Side-chain swaps in a minibinder against a glycerol uptake operon antiterminator

The binder covers a surface on which hydrophobic strand residues lie among charged loops and neighbouring helices. The target is the glycerol uptake operon antiterminator regulatory protein from Bacillales, and the 66-residue minibinder meets it with two helices and a C-terminal tail. All structures and binding effects described here come from computation rather than measurement.

Target sequence: MEIRQKVIPAIRRMKDFEYALELPVEYVVLLDSSLTNLHNIVHYVQQQDKKILVHADLIEGLKTDEYAIDYLAQHVKPDGIISTRRNVILSAKKYGIISILRLFLIDSLAMESGVQNARSTEPNFIEVLPGVAFSAIREVNRLTGIPIITGGLIKKEEDVEAALAAGAVSVSTSKKALWTLKLKQ

Starting binder: DDDFTEEEREIIQPIAIIILGIINKLLFIVEKLMKKSGGKRYRRLEKIEDILYKIFNRIINRYGDV

A model of the two together, with the target as the first chain:
């Protein structure tokens, strides 16, 4: 499995949704949504021949237990699920949905526990926050062998370039100005 | 829509990062205790863990500029 897209639009507000879908991107991330709208949003994105990664922890009305994730996998069928929760990652893997483990790597304790969590769950990708933690990006990839998506606190083009240079395969950001960056490839 | 200006974010983000660090340390402690427990104690700790993760994710989403 491979994500070749260097910047992934992360959509927090529905008003930015149509703009993101007009861009020449394969993947989008849905940050905020309600359970009542989720199926329609996922379906609409997929009808545009795009893939949607859903942040399960941020869906209003969804308890992140295994039964709720089984429902998402069987009936909503997102292309990927992002979560900080171990059980959500394992459930996504059970259904062959792209699994993205989100880690907040602010110190050596977070690094140690995050690496243990990644090794025990074996997600398809790790999302490292903050996105400007460039040494953490390199070290987590080295220790786990798992490809890194990064996000959070990305403010300018130089941050995107630095994250990619540190070894991230993609940068996820809700900053619209960064969605249209002209990067190599 | 609950948006902060860029100036407000510059003030709030350092505070949010400190709080996230504290929650992360609490999660580490809770997870260690869960490894040493079973039955009712494990399930009680699991509920505490769920609450801490929920707070963590709300802060990171709102103030972590993801």

Each trial swaps binder residues in the baseline, the best design so far, and is judged against it.

1. Gly64→Ile. The tail glycine makes a main-chain hydrogen bond with target Leu153. The swap is predicted to improve binding greatly and enters the baseline. Ile64 keeps that bond and adds contact with target Phe104, so the gain probably comes from burying a hydrophobic side chain against the ring. Binder Asp65 also gains a salt bridge to target Arg102.

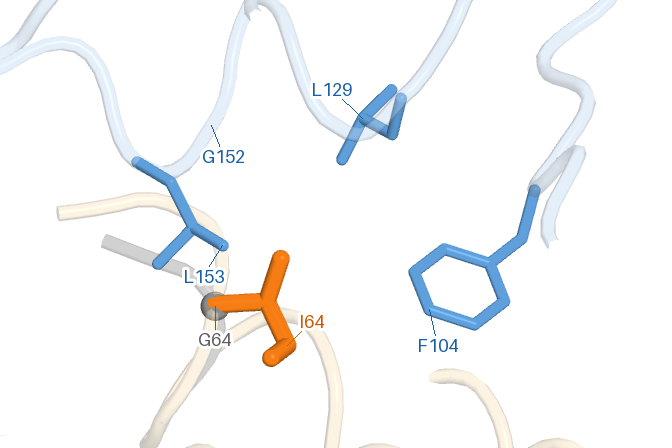
Gly64→Ile, with the old residue in gray, the new in orange, and target Phe104, Leu129, Gly152 and Leu153 in blue. These views use one predicted model apiece and draw its polar contacts as dashes; the text follows the consensus of the predictions, so the two can differ.

2. Gln13→Trp + Tyr53→His. Gln13, in the first helix, rests on target Leu153, and Tyr53, in the second, lies against target Thr84 and Arg85. The variant is inferior by the score and is dropped. Both replacements keep these partners, and His53 adds a hydrogen bond to Thr84, so the contacts do not explain the decline.

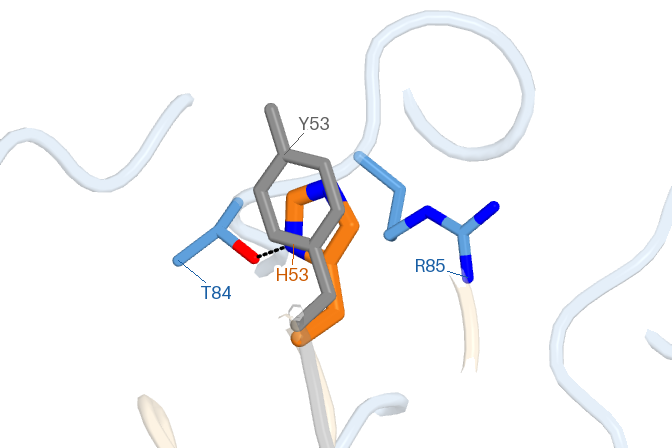
Tyr53→His beside target Thr84 and Arg85.

3. Leu20→Ile + Phe28→Leu + Glu49→Val. In the first helix, Leu20 contacts target Phe104 and Phe28 contacts target Leu109; in the second, Glu49 pairs with target Arg85. Predicted binding is essentially unchanged, and the baseline stays. Ile20 and Leu28 retain their partners, with Leu28 also reaching target Ser113, while Val49 gives up the salt bridge. That bridge may be dispensable, or gains and losses may cancel.

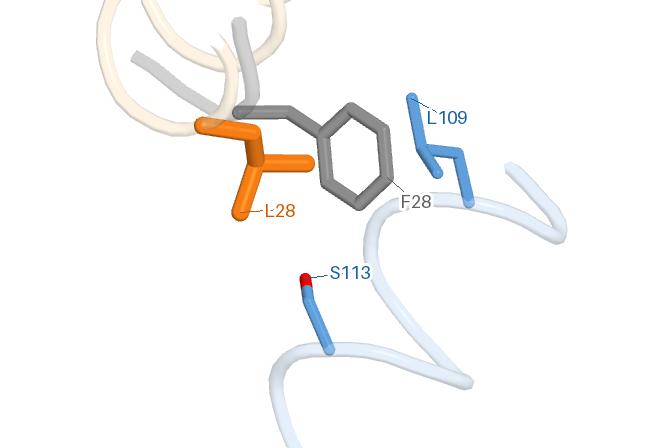
Phe28→Leu beside target Leu109 and Ser113.

4. Asp50→Thr + Tyr53→Leu + Asp65→Leu. Asp50 forms a salt bridge with target Arg85, and Tyr53 touches target Thr84 and Arg85. Asp65 engages target Arg12, Arg102 and Leu129. The combination is expected to be a weaker binder and is set aside. Leu65 reaches target Leu31, Leu129 and Gly151, but both aspartate salt bridges disappear and Leu53 loses Thr84. The added nonpolar contact may not repay these losses.

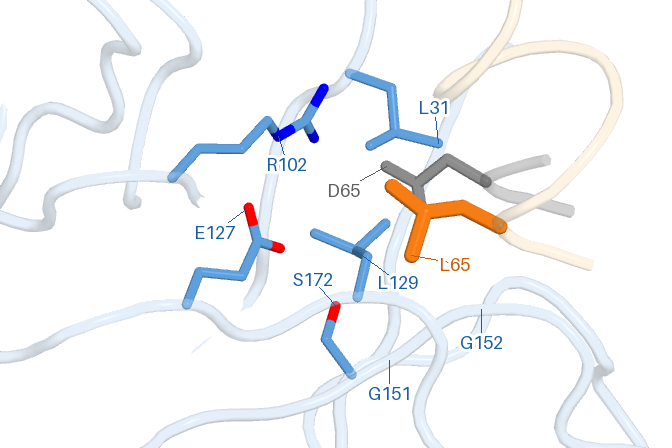
Asp65→Leu among target Leu31, Arg102, Leu129 and Gly151.

5. Ile64→Asn + Asp65→Tyr. Ile64 sits on target Phe104, while Asp65 pairs with target Arg102. Together the swaps are predicted to impair binding, and neither is kept. Tyr65 fits extensively against the target strands and hydrogen-bonds to target Glu127 and Ser172, but Asn64 retains only the main-chain bond to target Leu153. Losing the Phe104 contact and the charge pair plausibly outweighs what the tyrosine adds.

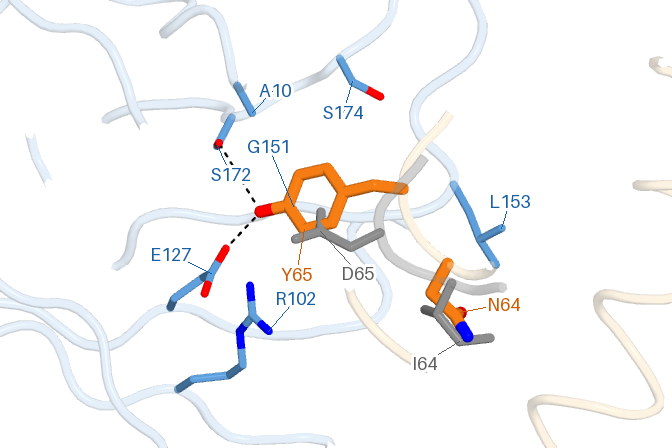
Ile64→Asn + Asp65→Tyr near target Arg102, Glu127, Leu153 and Ser172.

6. Gln13→Trp + Lys25→Ile + Tyr53→Thr. Gln13 touches target Leu153, Lys25 in the first helix touches target Leu109, and Tyr53 covers target Thr84 and Arg85. This design is far inferior by the score and is discarded. Trp13 stays on Leu153, Ile25 only grazes Leu109, and Thr53 trades Thr84 for target Asp57. Removing the large ring at position 53 may contribute, although no swap is isolated.

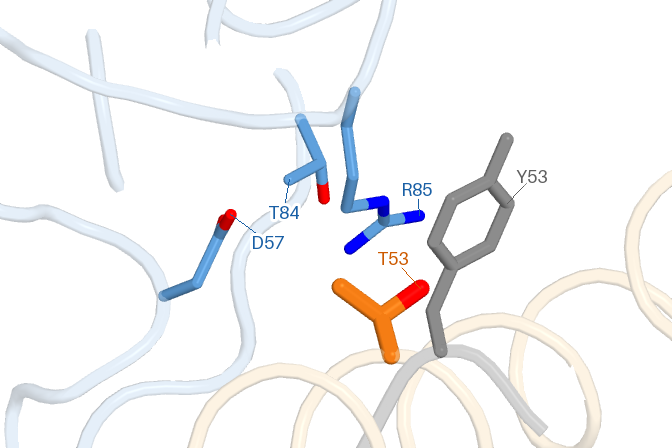
Tyr53→Thr with target Asp57, Thr84 and Arg85.

7. Leu20→Ala + Asn24→Gln. Leu20 lies on target Phe104, and Asn24, one turn along the helix, scarcely reaches target Asp107 and Ala110. The pair is predicted to improve binding and is carried forward. Ala20 still touches Phe104, while Gln24 both leans on that residue and hydrogen-bonds to its backbone. The longer amide probably supplies the necessary reach, perhaps helped by the smaller neighbour.

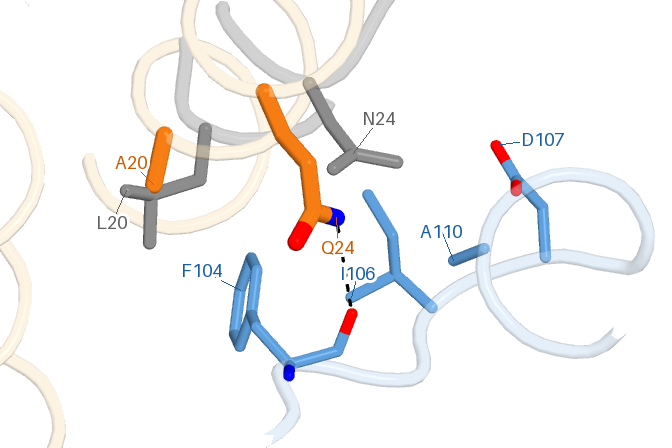
Leu20→Ala + Asn24→Gln near target Phe104, Ile106, Asp107 and Ala110.

8. Lys25→Thr + Asn57→Asp + Ile60→Met. Lys25 now pairs with target Asp107. In the second helix, Asn57 hydrogen-bonds to target Asp57 and Thr84, and Ile60 contacts target Phe104. A weaker binder is expected, so the baseline stands. Thr25 loses the charge pair, and Met60 extends to target Leu129. The binder's new Asp57 sits near the target's Asp57 and pairs with target Arg85, which loses its bridges to binder Glu49 and Asp50. Repulsion between the acids is one possible cause.

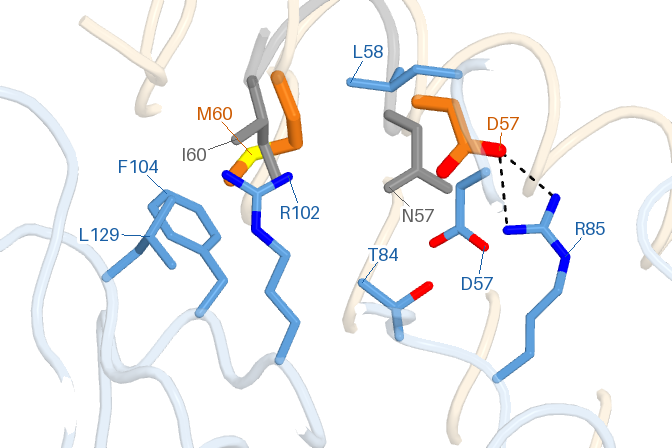
Asn57→Asp + Ile60→Met with target Asp57, Arg85, Phe104 and Leu129.

9. Ile60→Met + Asn61→Lys. Ile60 rests on target Phe104, and Asn61 hydrogen-bonds to target Arg12 and Asp32 while touching target Leu58. The result is inferior by the score and is not retained. Lys61 forms a salt bridge with Asp32, and Met60 adds target Leu129, but binder Ile64 loses Phe104 and binder Asp65 loses Leu129. The methionine may be crowding the tail.

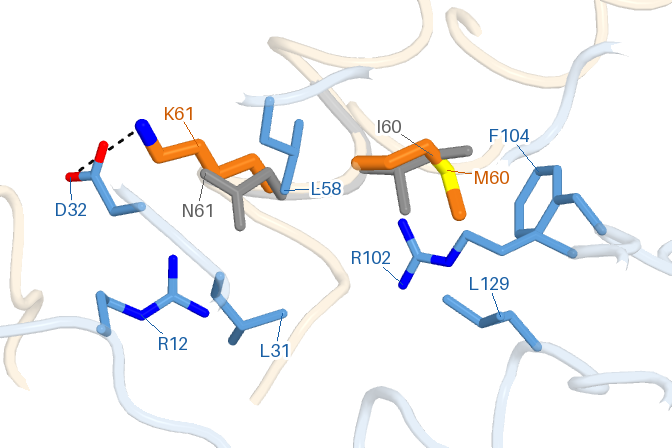
Ile60→Met + Asn61→Lys with target Arg12, Asp32, Phe104 and Leu129.

10. Lys25→Thr + Tyr53→Phe + Asn61→Lys. Lys25 pairs with target Asp107, Tyr53 contacts target Thr84 and Arg85, and Asn61 bonds to target Arg12 and Asp32. This variant is expected to be a stronger binder and becomes the baseline. Thr25 meets target Leu109, Phe53 stays on Arg85, and Lys61 bridges to target Asp32 and Glu60. The binder also shifts, bringing its Pro14 onto target Leu153 and its Ile17 onto target Pro130. A positive charge between two acids probably helps, but the three contributions cannot be separated.

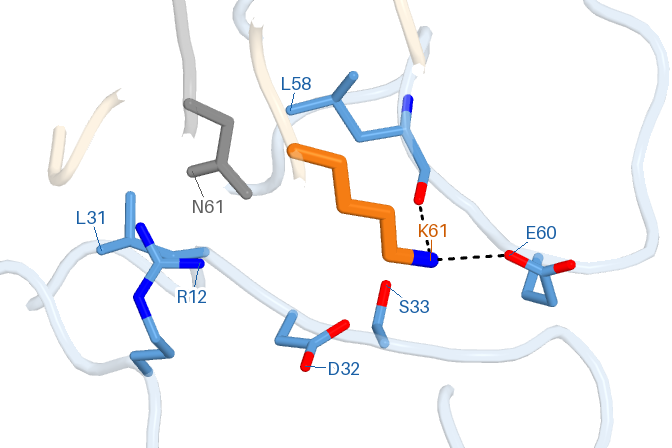
Asn61→Lys among target Arg12, Asp32, Leu58 and Glu60.

11. Arg9→Tyr + Ile18→Leu + Phe28→Met. Along the first helix, Arg9 lies near the similarly charged target Arg12, Ile18 brushes target Ile106, and Phe28 nestles against target Leu103, Ser113 and Asn117. The swaps are predicted to impair binding and are dropped. Tyr9 removes the like-charge pairing and Leu18 settles on Ile106, yet Met28 keeps only Ser113. The lost aromatic packing may dominate.

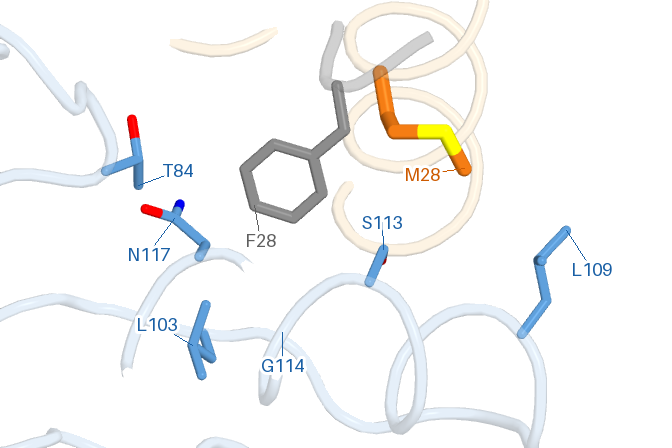
Phe28→Met near target Leu103, Leu109, Ser113 and Asn117.

12. Ile60→Met. Ile60 now contacts target Leu58 and Phe104. Alone, this swap is inferior by the score, so isoleucine remains. Met60 exchanges Leu58 for target Leu129, and the binder moves, losing the contacts its Pro14 and Ile17 gained in trial 10. The shorter, branched side chain appears to seat the helices better.

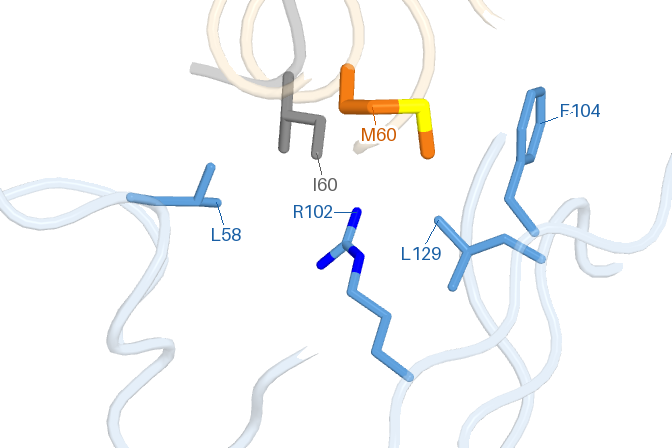
Ile60→Met with target Leu58, Arg102, Phe104 and Leu129.

13. Asn57→Asp. Binder Asn57 hydrogen-bonds to the backbone of target Asp57 and touches target Leu58. The swap is predicted to impair binding and is rejected. The new carboxylate gains a salt bridge to target Arg85, but loses the hydrogen bond and lies close to target Asp57. This site seems to suit a neutral amide, which can donate a hydrogen bond without charge repulsion.

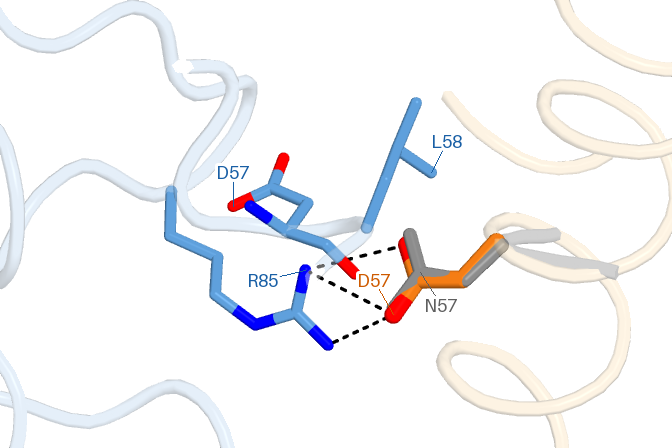
Asn57→Asp beside target Asp57, Leu58 and Arg85.

14. Asn57→Asp + Ile60→Met. Both original residues touch target Leu58, with Asn57 also bonding to target Asp57 and Ile60 resting on target Phe104. The double variant is expected to be a much weaker binder and is discarded. The two aspartates again lie close together, neither new residue holds Leu58, and the binder shifts. The penalties seen separately appear to accumulate.

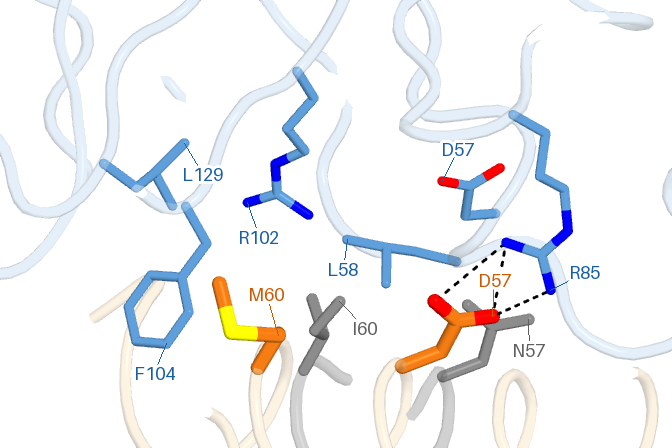
Asn57→Asp + Ile60→Met among target Asp57, Leu58, Arg85 and Phe104.

15. Phe53→Glu. The Phe53 ring lies against target Arg85. By the score the variant is inferior, and phenylalanine stays. Glu53 maintains the contact and adds a salt bridge to Arg85. An aromatic face may suit this arginine better than a carboxylate, which is costly to strip of water.

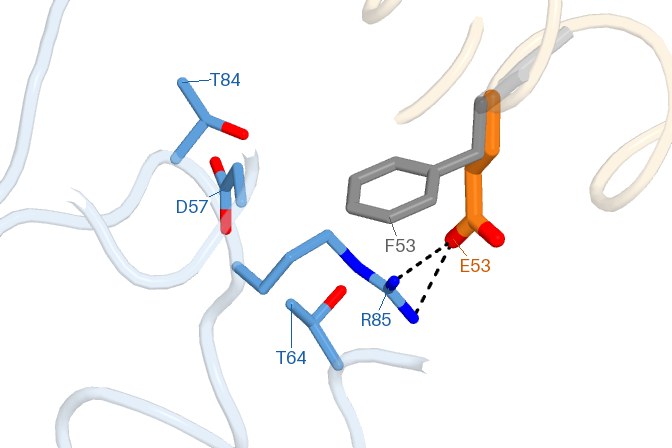
Phe53→Glu near target Asp57, Thr64, Thr84 and Arg85.

The best design overall comes from trial 10 and carries Leu20→Ala + Asn24→Gln + Lys25→Thr + Tyr53→Phe + Asn61→Lys + Gly64→Ile. It is far superior to the start by the score, and its interface is modelled with confidence.

Final binder: DDDFTEEEREIIQPIAIIIAGIIQTLLFIVEKLMKKSGGKRYRRLEKIEDILFKIFNRIIKRYIDV

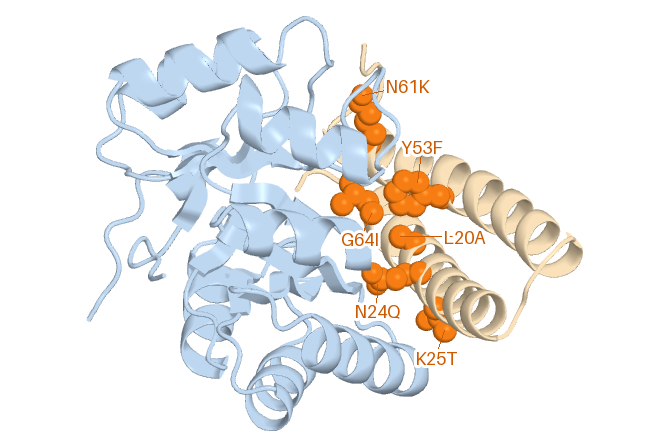
The final complex, with the target in pale blue, the binder in pale orange and the swapped side chains as orange spheres.

The predictions favor a binder that surrounds target Phe104 with nonpolar side chains, here Ala20, Phe56, Ile60 and Ile64. The two branched isoleucines have the clearest support, each from a single swap. Single swaps also support a neutral amide at binder position 57, beside target Asp57, and an aromatic ring at 53, against target Arg85.

Evidence from combined swaps is less certain. It favors binder Gln24 reaching the target backbone at Phe104, Thr25 on target Leu109, Lys61 between target Asp32 and Glu60, and retention of binder Phe28 and Asp65.

The predictions disfavor acids at binder positions 53 and 57, methionine at 60 and, more tentatively, smaller side chains at 53. On this surface, an extra salt bridge does not by itself signal better predicted binding, particularly when it costs an aromatic contact or a hydrogen bond to the target backbone.